Client: What surface does this binder cover on its target, a bacterial HigA family addiction module antidote protein?

Consultant: A mostly helical patch that mixes hydrophobic and acidic side chains, with loops alongside. Nothing here has been assayed: the structures and all effects on binding are a model's predictions.

Client: The target sequence is: MMKRKPTHPGEFVREDILEEFSLSRKQLAELLGVSEKTVSELADQRRGLSPDMALRIGRFTKTNPKTWMNLQITWDLWEASTKKSASIRKVRPFVEPDLVGQS

The starting minibinder, 92 residues long, is: MEELEEELEELEERLRRKGALGEGTSLRALLRLYSRLILENEPDISEEEMREVFAPIFFSAFFPDDPDEEDREMREELIRLGNEVFREERAR

Co-folded model of the target and the binder:
Amino acid sequence: MMKRKPTHPGEFVREDILEEFSLSRKQLAELLGVSEKTVSELADQRRGLSPDMALRIGRFTKTNPKTWMNLQITWDLWEASTKKSASIRKVRPFVEPDLVGQS
Amino acid sequence: MEELEEELEELEERLRRKGALGEGTSLRALLRLYSRLILENEPDISEEEMREVFAPIFFSAFFPDDPDEEDREMREELIRLGNEVFREERAR
């Protein structure tokens, strides 16, 4: 399990792009070529980061889109592991059958 | 005395004149973003490792093709200032 709560990609968009670049959500949407709704829902963490948005943000910020997708993957794993931990822990690891009893 | 901010502003203007940084883009904001993304993915990264991460980014992201002498000079300054911004972000 993860040691700490990861940062949702939307937090980076809201704090490190919108706030730090002094951009409105409409301005960023125009720069990225997407709807204002898409930017707002991501920044408010109501929507996850898609590969399309990772490519657009990566180009805008000169960052690797895989870095952004890794943020989303890390968030999704944390969320699932935290909110569904009981049922996931019921899945037992595979153990190779012991062949000693057959010979 | 004061310097990191003044140096960032000076380099930012040089990058804009070369067309390497667009209008409405803040160099400080980009370097902060890079630092925070790296710290999120590698919270225990050493400063030596950090320089090796920054160098390829600045070589390709800001100066993608045929760099001239000024491009190379700005690239070295960008690495140095990027390390300074990283140091500030880690200390927070």

How do they meet?

Consultant: The binder's second helix lies across target F12, D16, E20, F21, T61, W68 and L71, and its third helix reaches target K62. Each round makes replacements in the best binder so far, the parent.

Client: Is the variant with R32V, L37V, E40P and F62Y better, worse or the same as the parent?

Consultant: Far worse in the prediction, with no reliable bound arrangement. In the parent, binder R32 pairs with target D16 and E20, binder L37 sits among hydrophobic residues, and binder E40 bonds to target R4 and T7. Proline may also distort the helix, but no single replacement can be blamed.

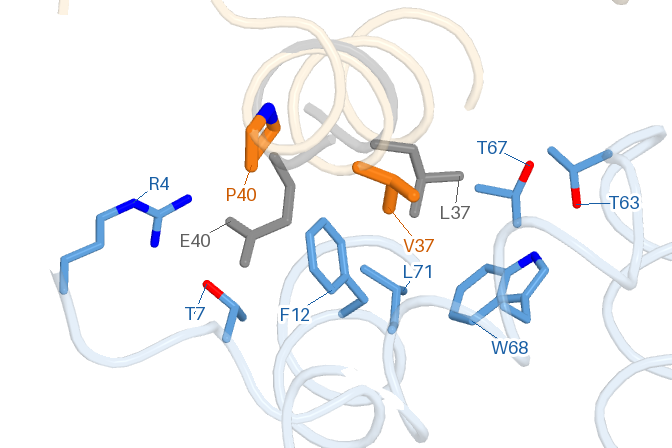
L37V and E40P laid onto the parent's pose, with old side chains gray, new ones orange, and target residues including R4, F12 and W68 blue. These views use one predicted model apiece and draw its polar contacts as dashes; the text goes by what most predictions agree on, which may be fewer bonds.

Client: What is the net effect of L33I?

Consultant: A large predicted loss in binding. Binder L33 rests against target D16, T61 and W68, whereas the variant cannot be placed with confidence. Isoleucine branches closer to the backbone, so shape probably matters here as well as hydrophobicity.

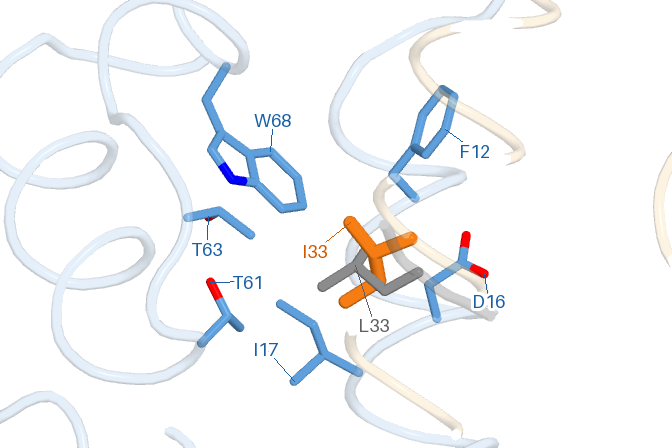
L33I beside target D16, T61 and W68.

Client: Could A29N with L33F give a tighter hold?

Consultant: No, a looser hold is expected. Binder N29 hydrogen-bonds to target E20, the new ring reaches target F12, and binder N41 engages target T67. However, binder L30 loses target T61, and binder R32 loses its salt bridge to target D16. The bulkier pair may shift the helix.

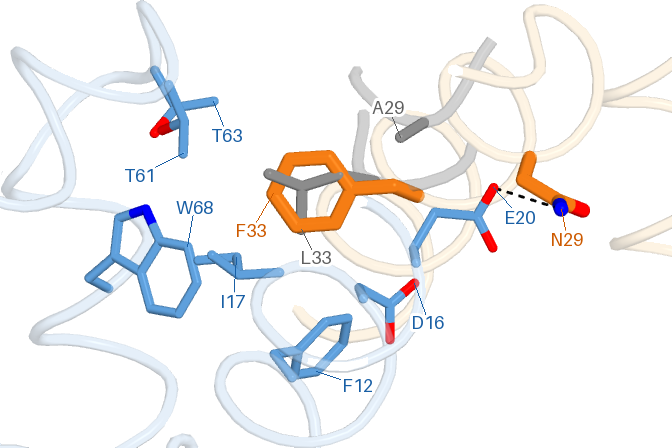
L33F and A29N near target F12, D16, E20 and W68.

Client: Rank T25S plus E40I against the parent: which binds more strongly?

Consultant: The parent, by a wide predicted margin. Binder T25 touches target F21, and binder E40 makes polar bonds to target R4 and T7 that isoleucine's side chain cannot. That may explain why the variant finds no dependable placement, though the two effects are not separated.

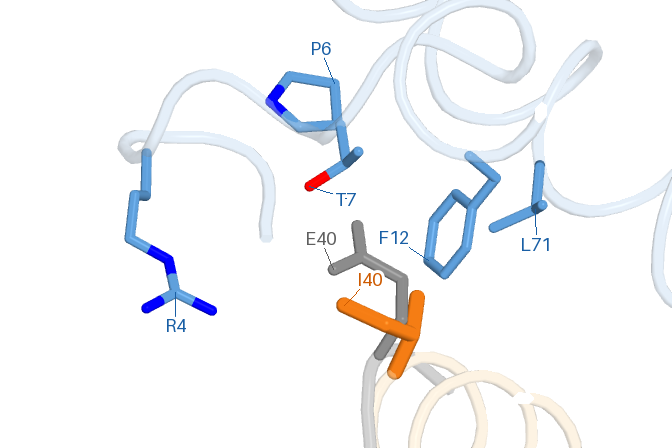
E40I near target R4, T7 and F12.

Client: Do A29I, R32Q, L33E and L37F together weaken or strengthen the grip?

Consultant: They greatly weaken the modelled grip, leaving the docking uncertain. Plausibly it hurts to remove a positive charge facing target D16 and E20, put an acid beside target D16, and crowd target F12 with a ring.

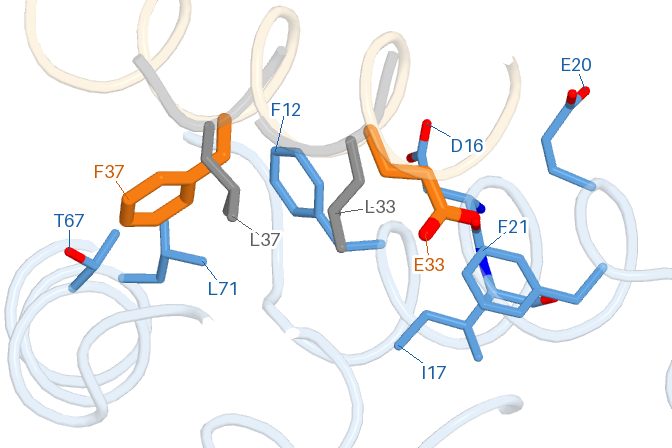
L37F and L33E overlaid on the parent's pose, near target F12, D16 and L71.

Client: After R32S, R36I, L37K and E40L, does binding go down?

Consultant: Yes, predicted binding falls steeply, and no convincing complex emerges. Three salt-bridging side chains disappear, including binder R36, a partner of target D16, while lysine brings charge to the hydrophobic spot by target W68. Any of these could contribute.

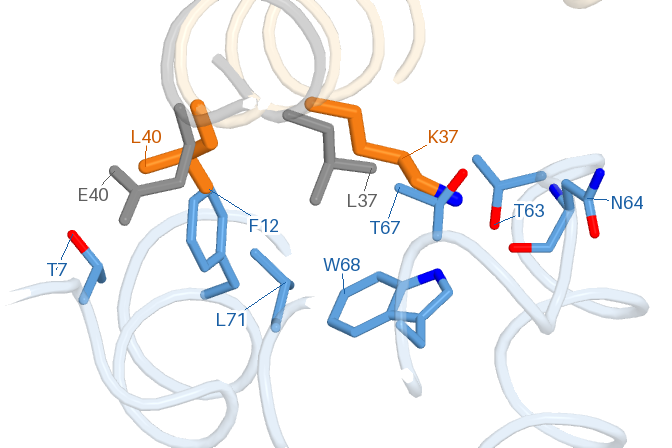
L37K and E40L overlaid on the parent's pose, near target T7, F12 and W68.

Client: Is E40R with F62Y better, worse or the same?

Consultant: Computed to be far worse, with no trustworthy pose. In the parent, binder F62 leans on target K62 and binder E40 pairs with target R4. Reversing that acid's charge is a likely cause, but the tyrosine is not cleared.

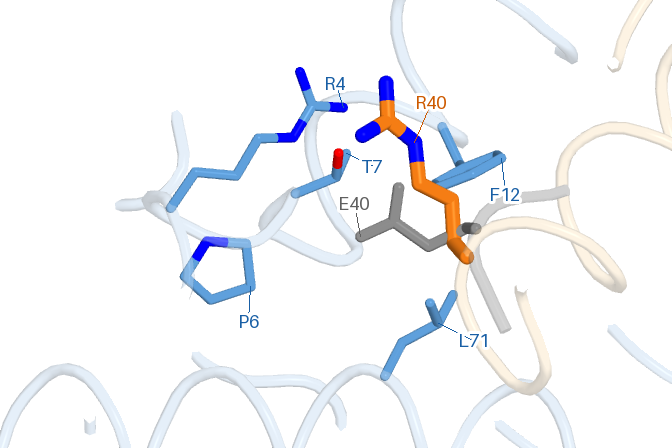
E40R beside target R4, T7 and L71.

Client: What is the net effect of L30I and N41D?

Consultant: Essentially none is predicted, so the parent stays. Binder I30 keeps target F21 but loses target T61. Binder N41 only grazes the target, and aspartate makes no lasting contact there, so it seems peripheral.

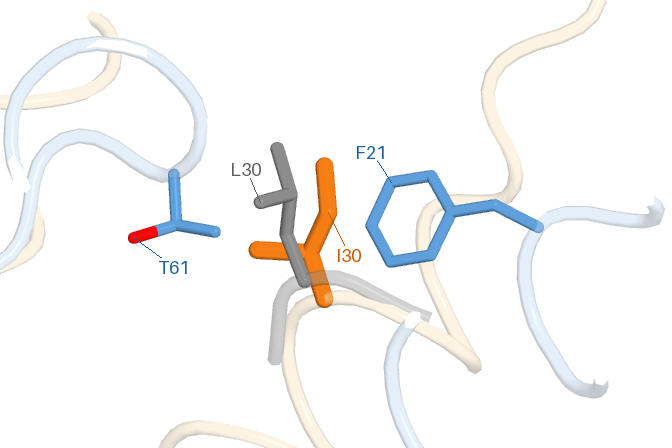
L30I with target F21 and T61.

Client: Could A29R and R32K tighten the hold?

Consultant: No, the modelled hold is looser. Binder R29 adds a salt bridge and a hydrogen bond to target E20, while binder K32 keeps that partner but loses target D16. Extra bonds evidently need not improve a design.

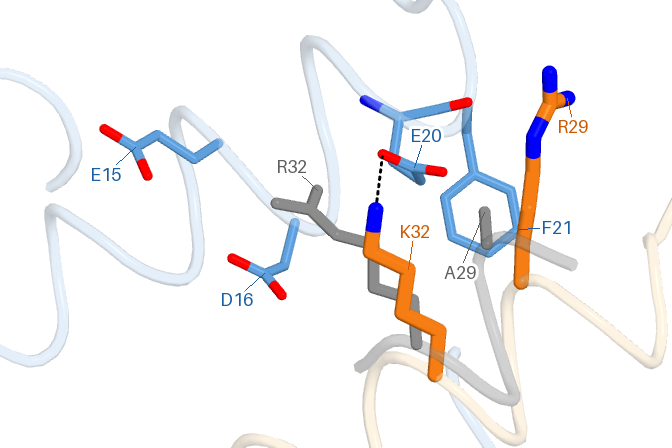
A29R and R32K facing target D16, E20 and F21.

Client: How does G24D with T25Q rank against the parent?

Consultant: The variant is predicted to be stronger and becomes the parent. Binder D24 reaches target L31, where glycine has no stable contact. Binder Q25 keeps target F21 and hydrogen-bonds to the backbone of target F60. Together these loop contacts seem to outweigh a lost backbone hydrogen bond from binder A61 to target K62.

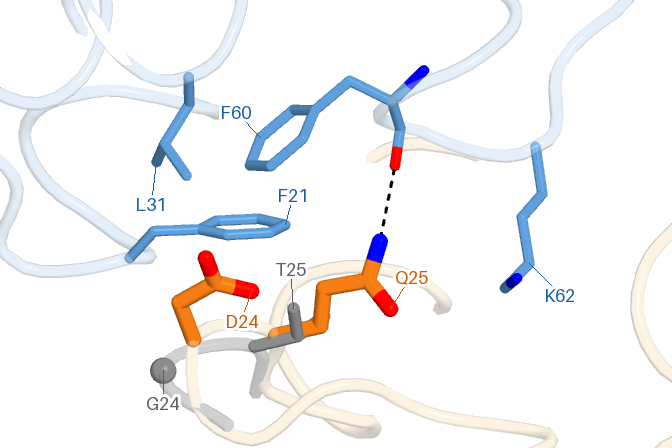
T25Q and G24D near target F21, L31 and F60.

Client: Do L30V and E40R weaken or strengthen the grip?

Consultant: They weaken the expected grip severely, and the binder's position is unresolved. Valine has less reach toward target F21 and T61, and arginine probably cannot reproduce glutamate's hydrogen bonds to target T7.

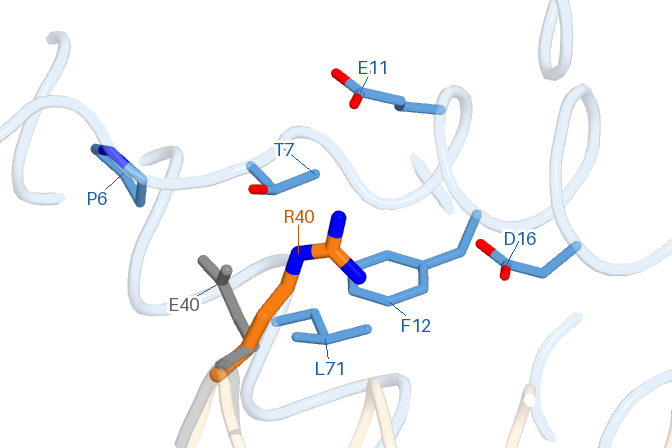
E40R overlaid on the parent's pose, near target T7, F12 and L71.

Client: Does binding go down after L33Q?

Consultant: Yes, sharply in the prediction, with no credible docking. A polar amide replaces the leucine lying against target D16, T61 and W68, suggesting that this spot needs a hydrophobic side chain.

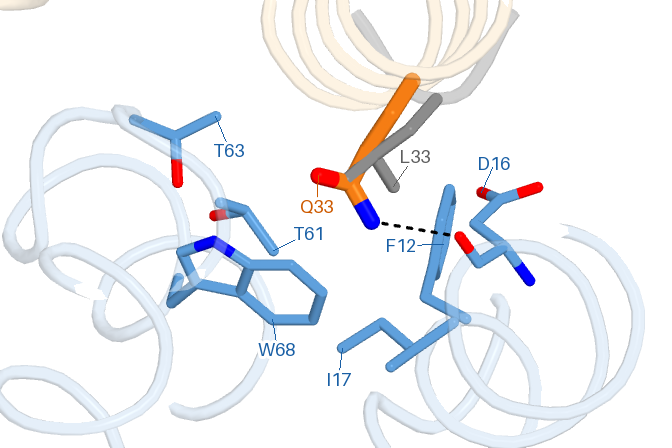
L33Q among target D16, T61 and W68.

Client: Is the combination of D24E, Q25L, L30E and Y34D better, worse or the same?

Consultant: Far worse as modelled, and it cannot be reliably positioned. It removes the side chains bonding to the backbone of target F60 and T61, and puts an acid where leucine meets target F21. Their individual costs are unknown.

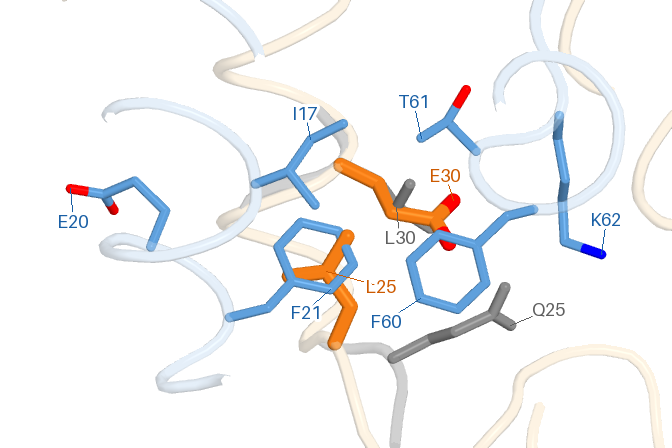
Q25L and L30E overlaid on the parent's pose, near target F21, F60 and T61.

Client: What is the net effect of E40M alone?

Consultant: A large computed loss. Methionine still lies against target T7 and F12, but loses target L71 and the hydrogen bonds to that threonine's side chain and backbone. Packing alone apparently cannot substitute for glutamate's carboxylate.

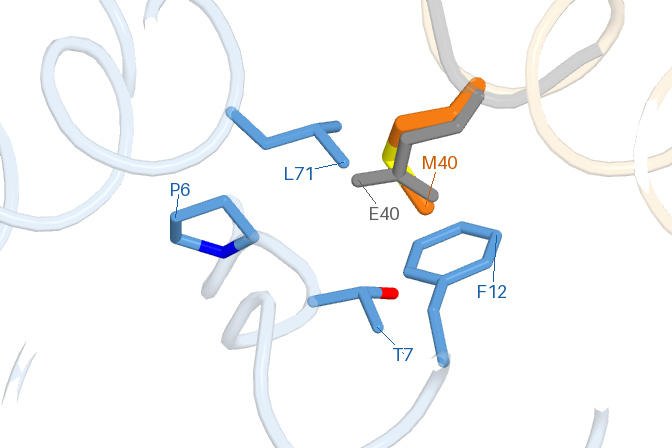
E40M beside target T7, F12 and L71.

Client: Could S26T give a tighter hold?

Consultant: No, the predicted hold stays similar, and the parent is kept. Either residue only brushes the target, while binder Q25 trades packing against target F21 for target F60.

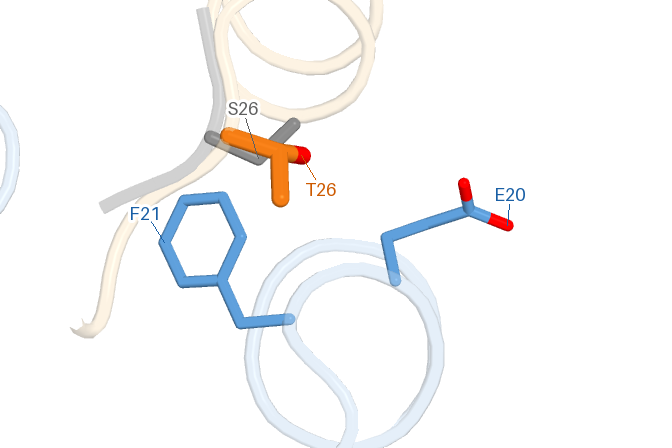
S26T near target E20 and F21.

Client: Which binds more strongly, A29G or the parent?

Consultant: The variant appears stronger in the model and is carried forward. Alanine presses on target E20 and F21, whereas glycine hardly meets them, and binder R32 also stops packing against target E20. These lost contacts do not explain the gain, though less crowding might.

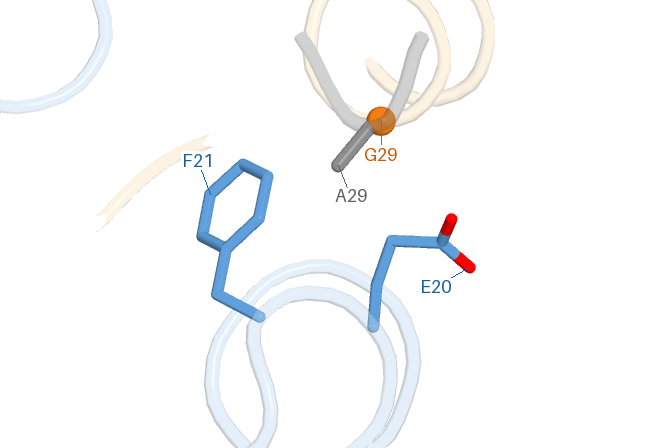
A29G opposite target E20 and F21.

Client: Do E13A, S26T, R32K and F58L weaken or strengthen the grip?

Consultant: They strengthen the predicted grip, and all four enter the parent. The contacts do not show why. Binder positions 13 and 58 have no lasting target contact, binder T26 skims the surface, and binder K32 bridges to target E20 but not D16. Binder L37 also loses target W68, and binder F62 loses target K62.

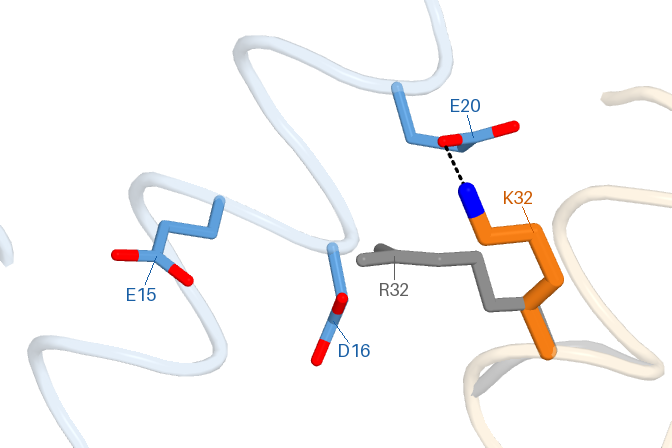
R32K facing target E15, D16 and E20.

Client: After L37I and A61E, does binding go down?

Consultant: Yes, it is expected to, despite added contacts. Binder I37 picks up target W68 and L71, and binder E61, Y34 and F62 gain interactions with target K62, while binder Q25 stops packing against target F60. That exchange does not clearly explain the decline.

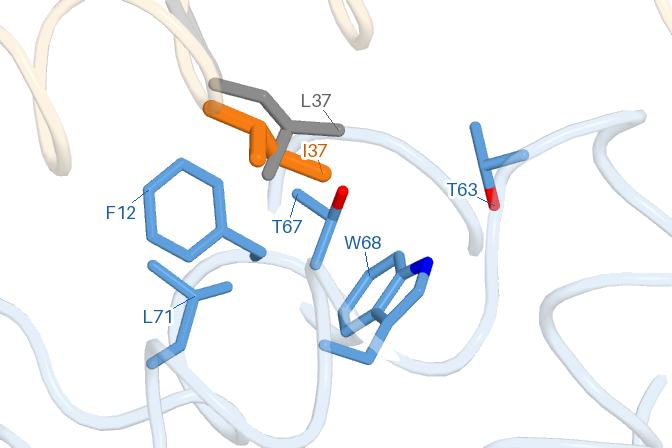
L37I among target F12, T67, W68 and L71.

Client: Is G29K better, worse or the same?

Consultant: Far worse, by prediction. Lysine lies against target E20 and F21 and bonds to the former's backbone, but binder D24 loses target L31, and binder Q25 loses its packing with target F21 and F60. The long side chain may pry the binder's loop away.

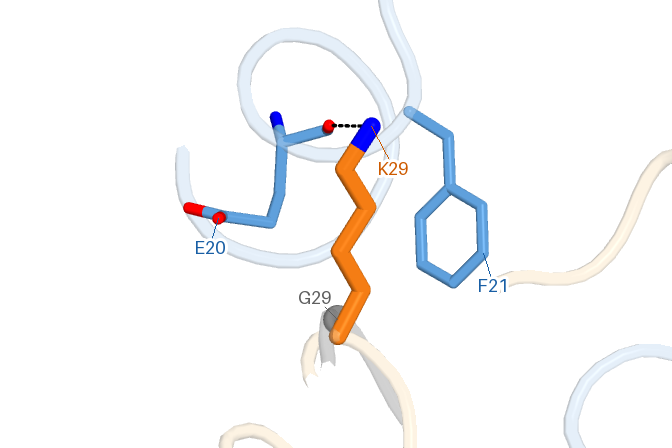
G29K beside target E20 and F21.

Client: Which design is best overall?

Consultant: The one carrying E13A, G24D, T25Q, S26T, A29G, R32K and F58L. It is predicted to bind far better than the start, with a confidently modelled interface. Its sequence is: MEELEEELEELEARLRRKGALGEDQTLRGLLKLYSRLILENEPDISEEEMREVFAPILFSAFFPDDPDEEDREMREELIRLGNEVFREERAR

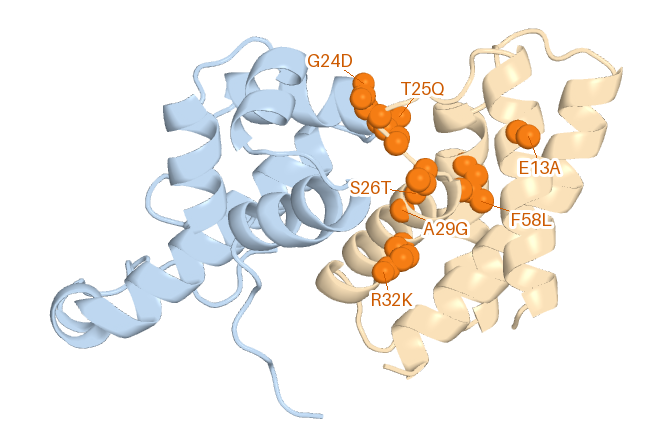
The whole final complex, with the target pale blue, the binder pale orange and side chains that differ from the start as orange spheres.

Client: What does this target want from a binder?

Consultant: The predictions favor a helix with leucines at binder positions 30, 33 and 37, covering target F21, T61, W68 and F12. The evidence is clearest at binder 33, where both isoleucine and glutamine are very costly. They also favor glutamate at binder 40, hydrogen-bonded to target T7; every variant replacing it fares far worse.

Around that core, the best design keeps positive side chains at binder 32 and 36, facing target E15, D16 and E20, and binder Y34 bonded to the backbone of target T61, though none of these is changed alone. Glycine is favored at binder 29, as is the loop pair D24 and Q25, which reaches target L31, F21 and F60.

The predictions argue against bulk at binder 29, polar or charged residues in the leucine core, and trusting a replacement simply because it adds contacts.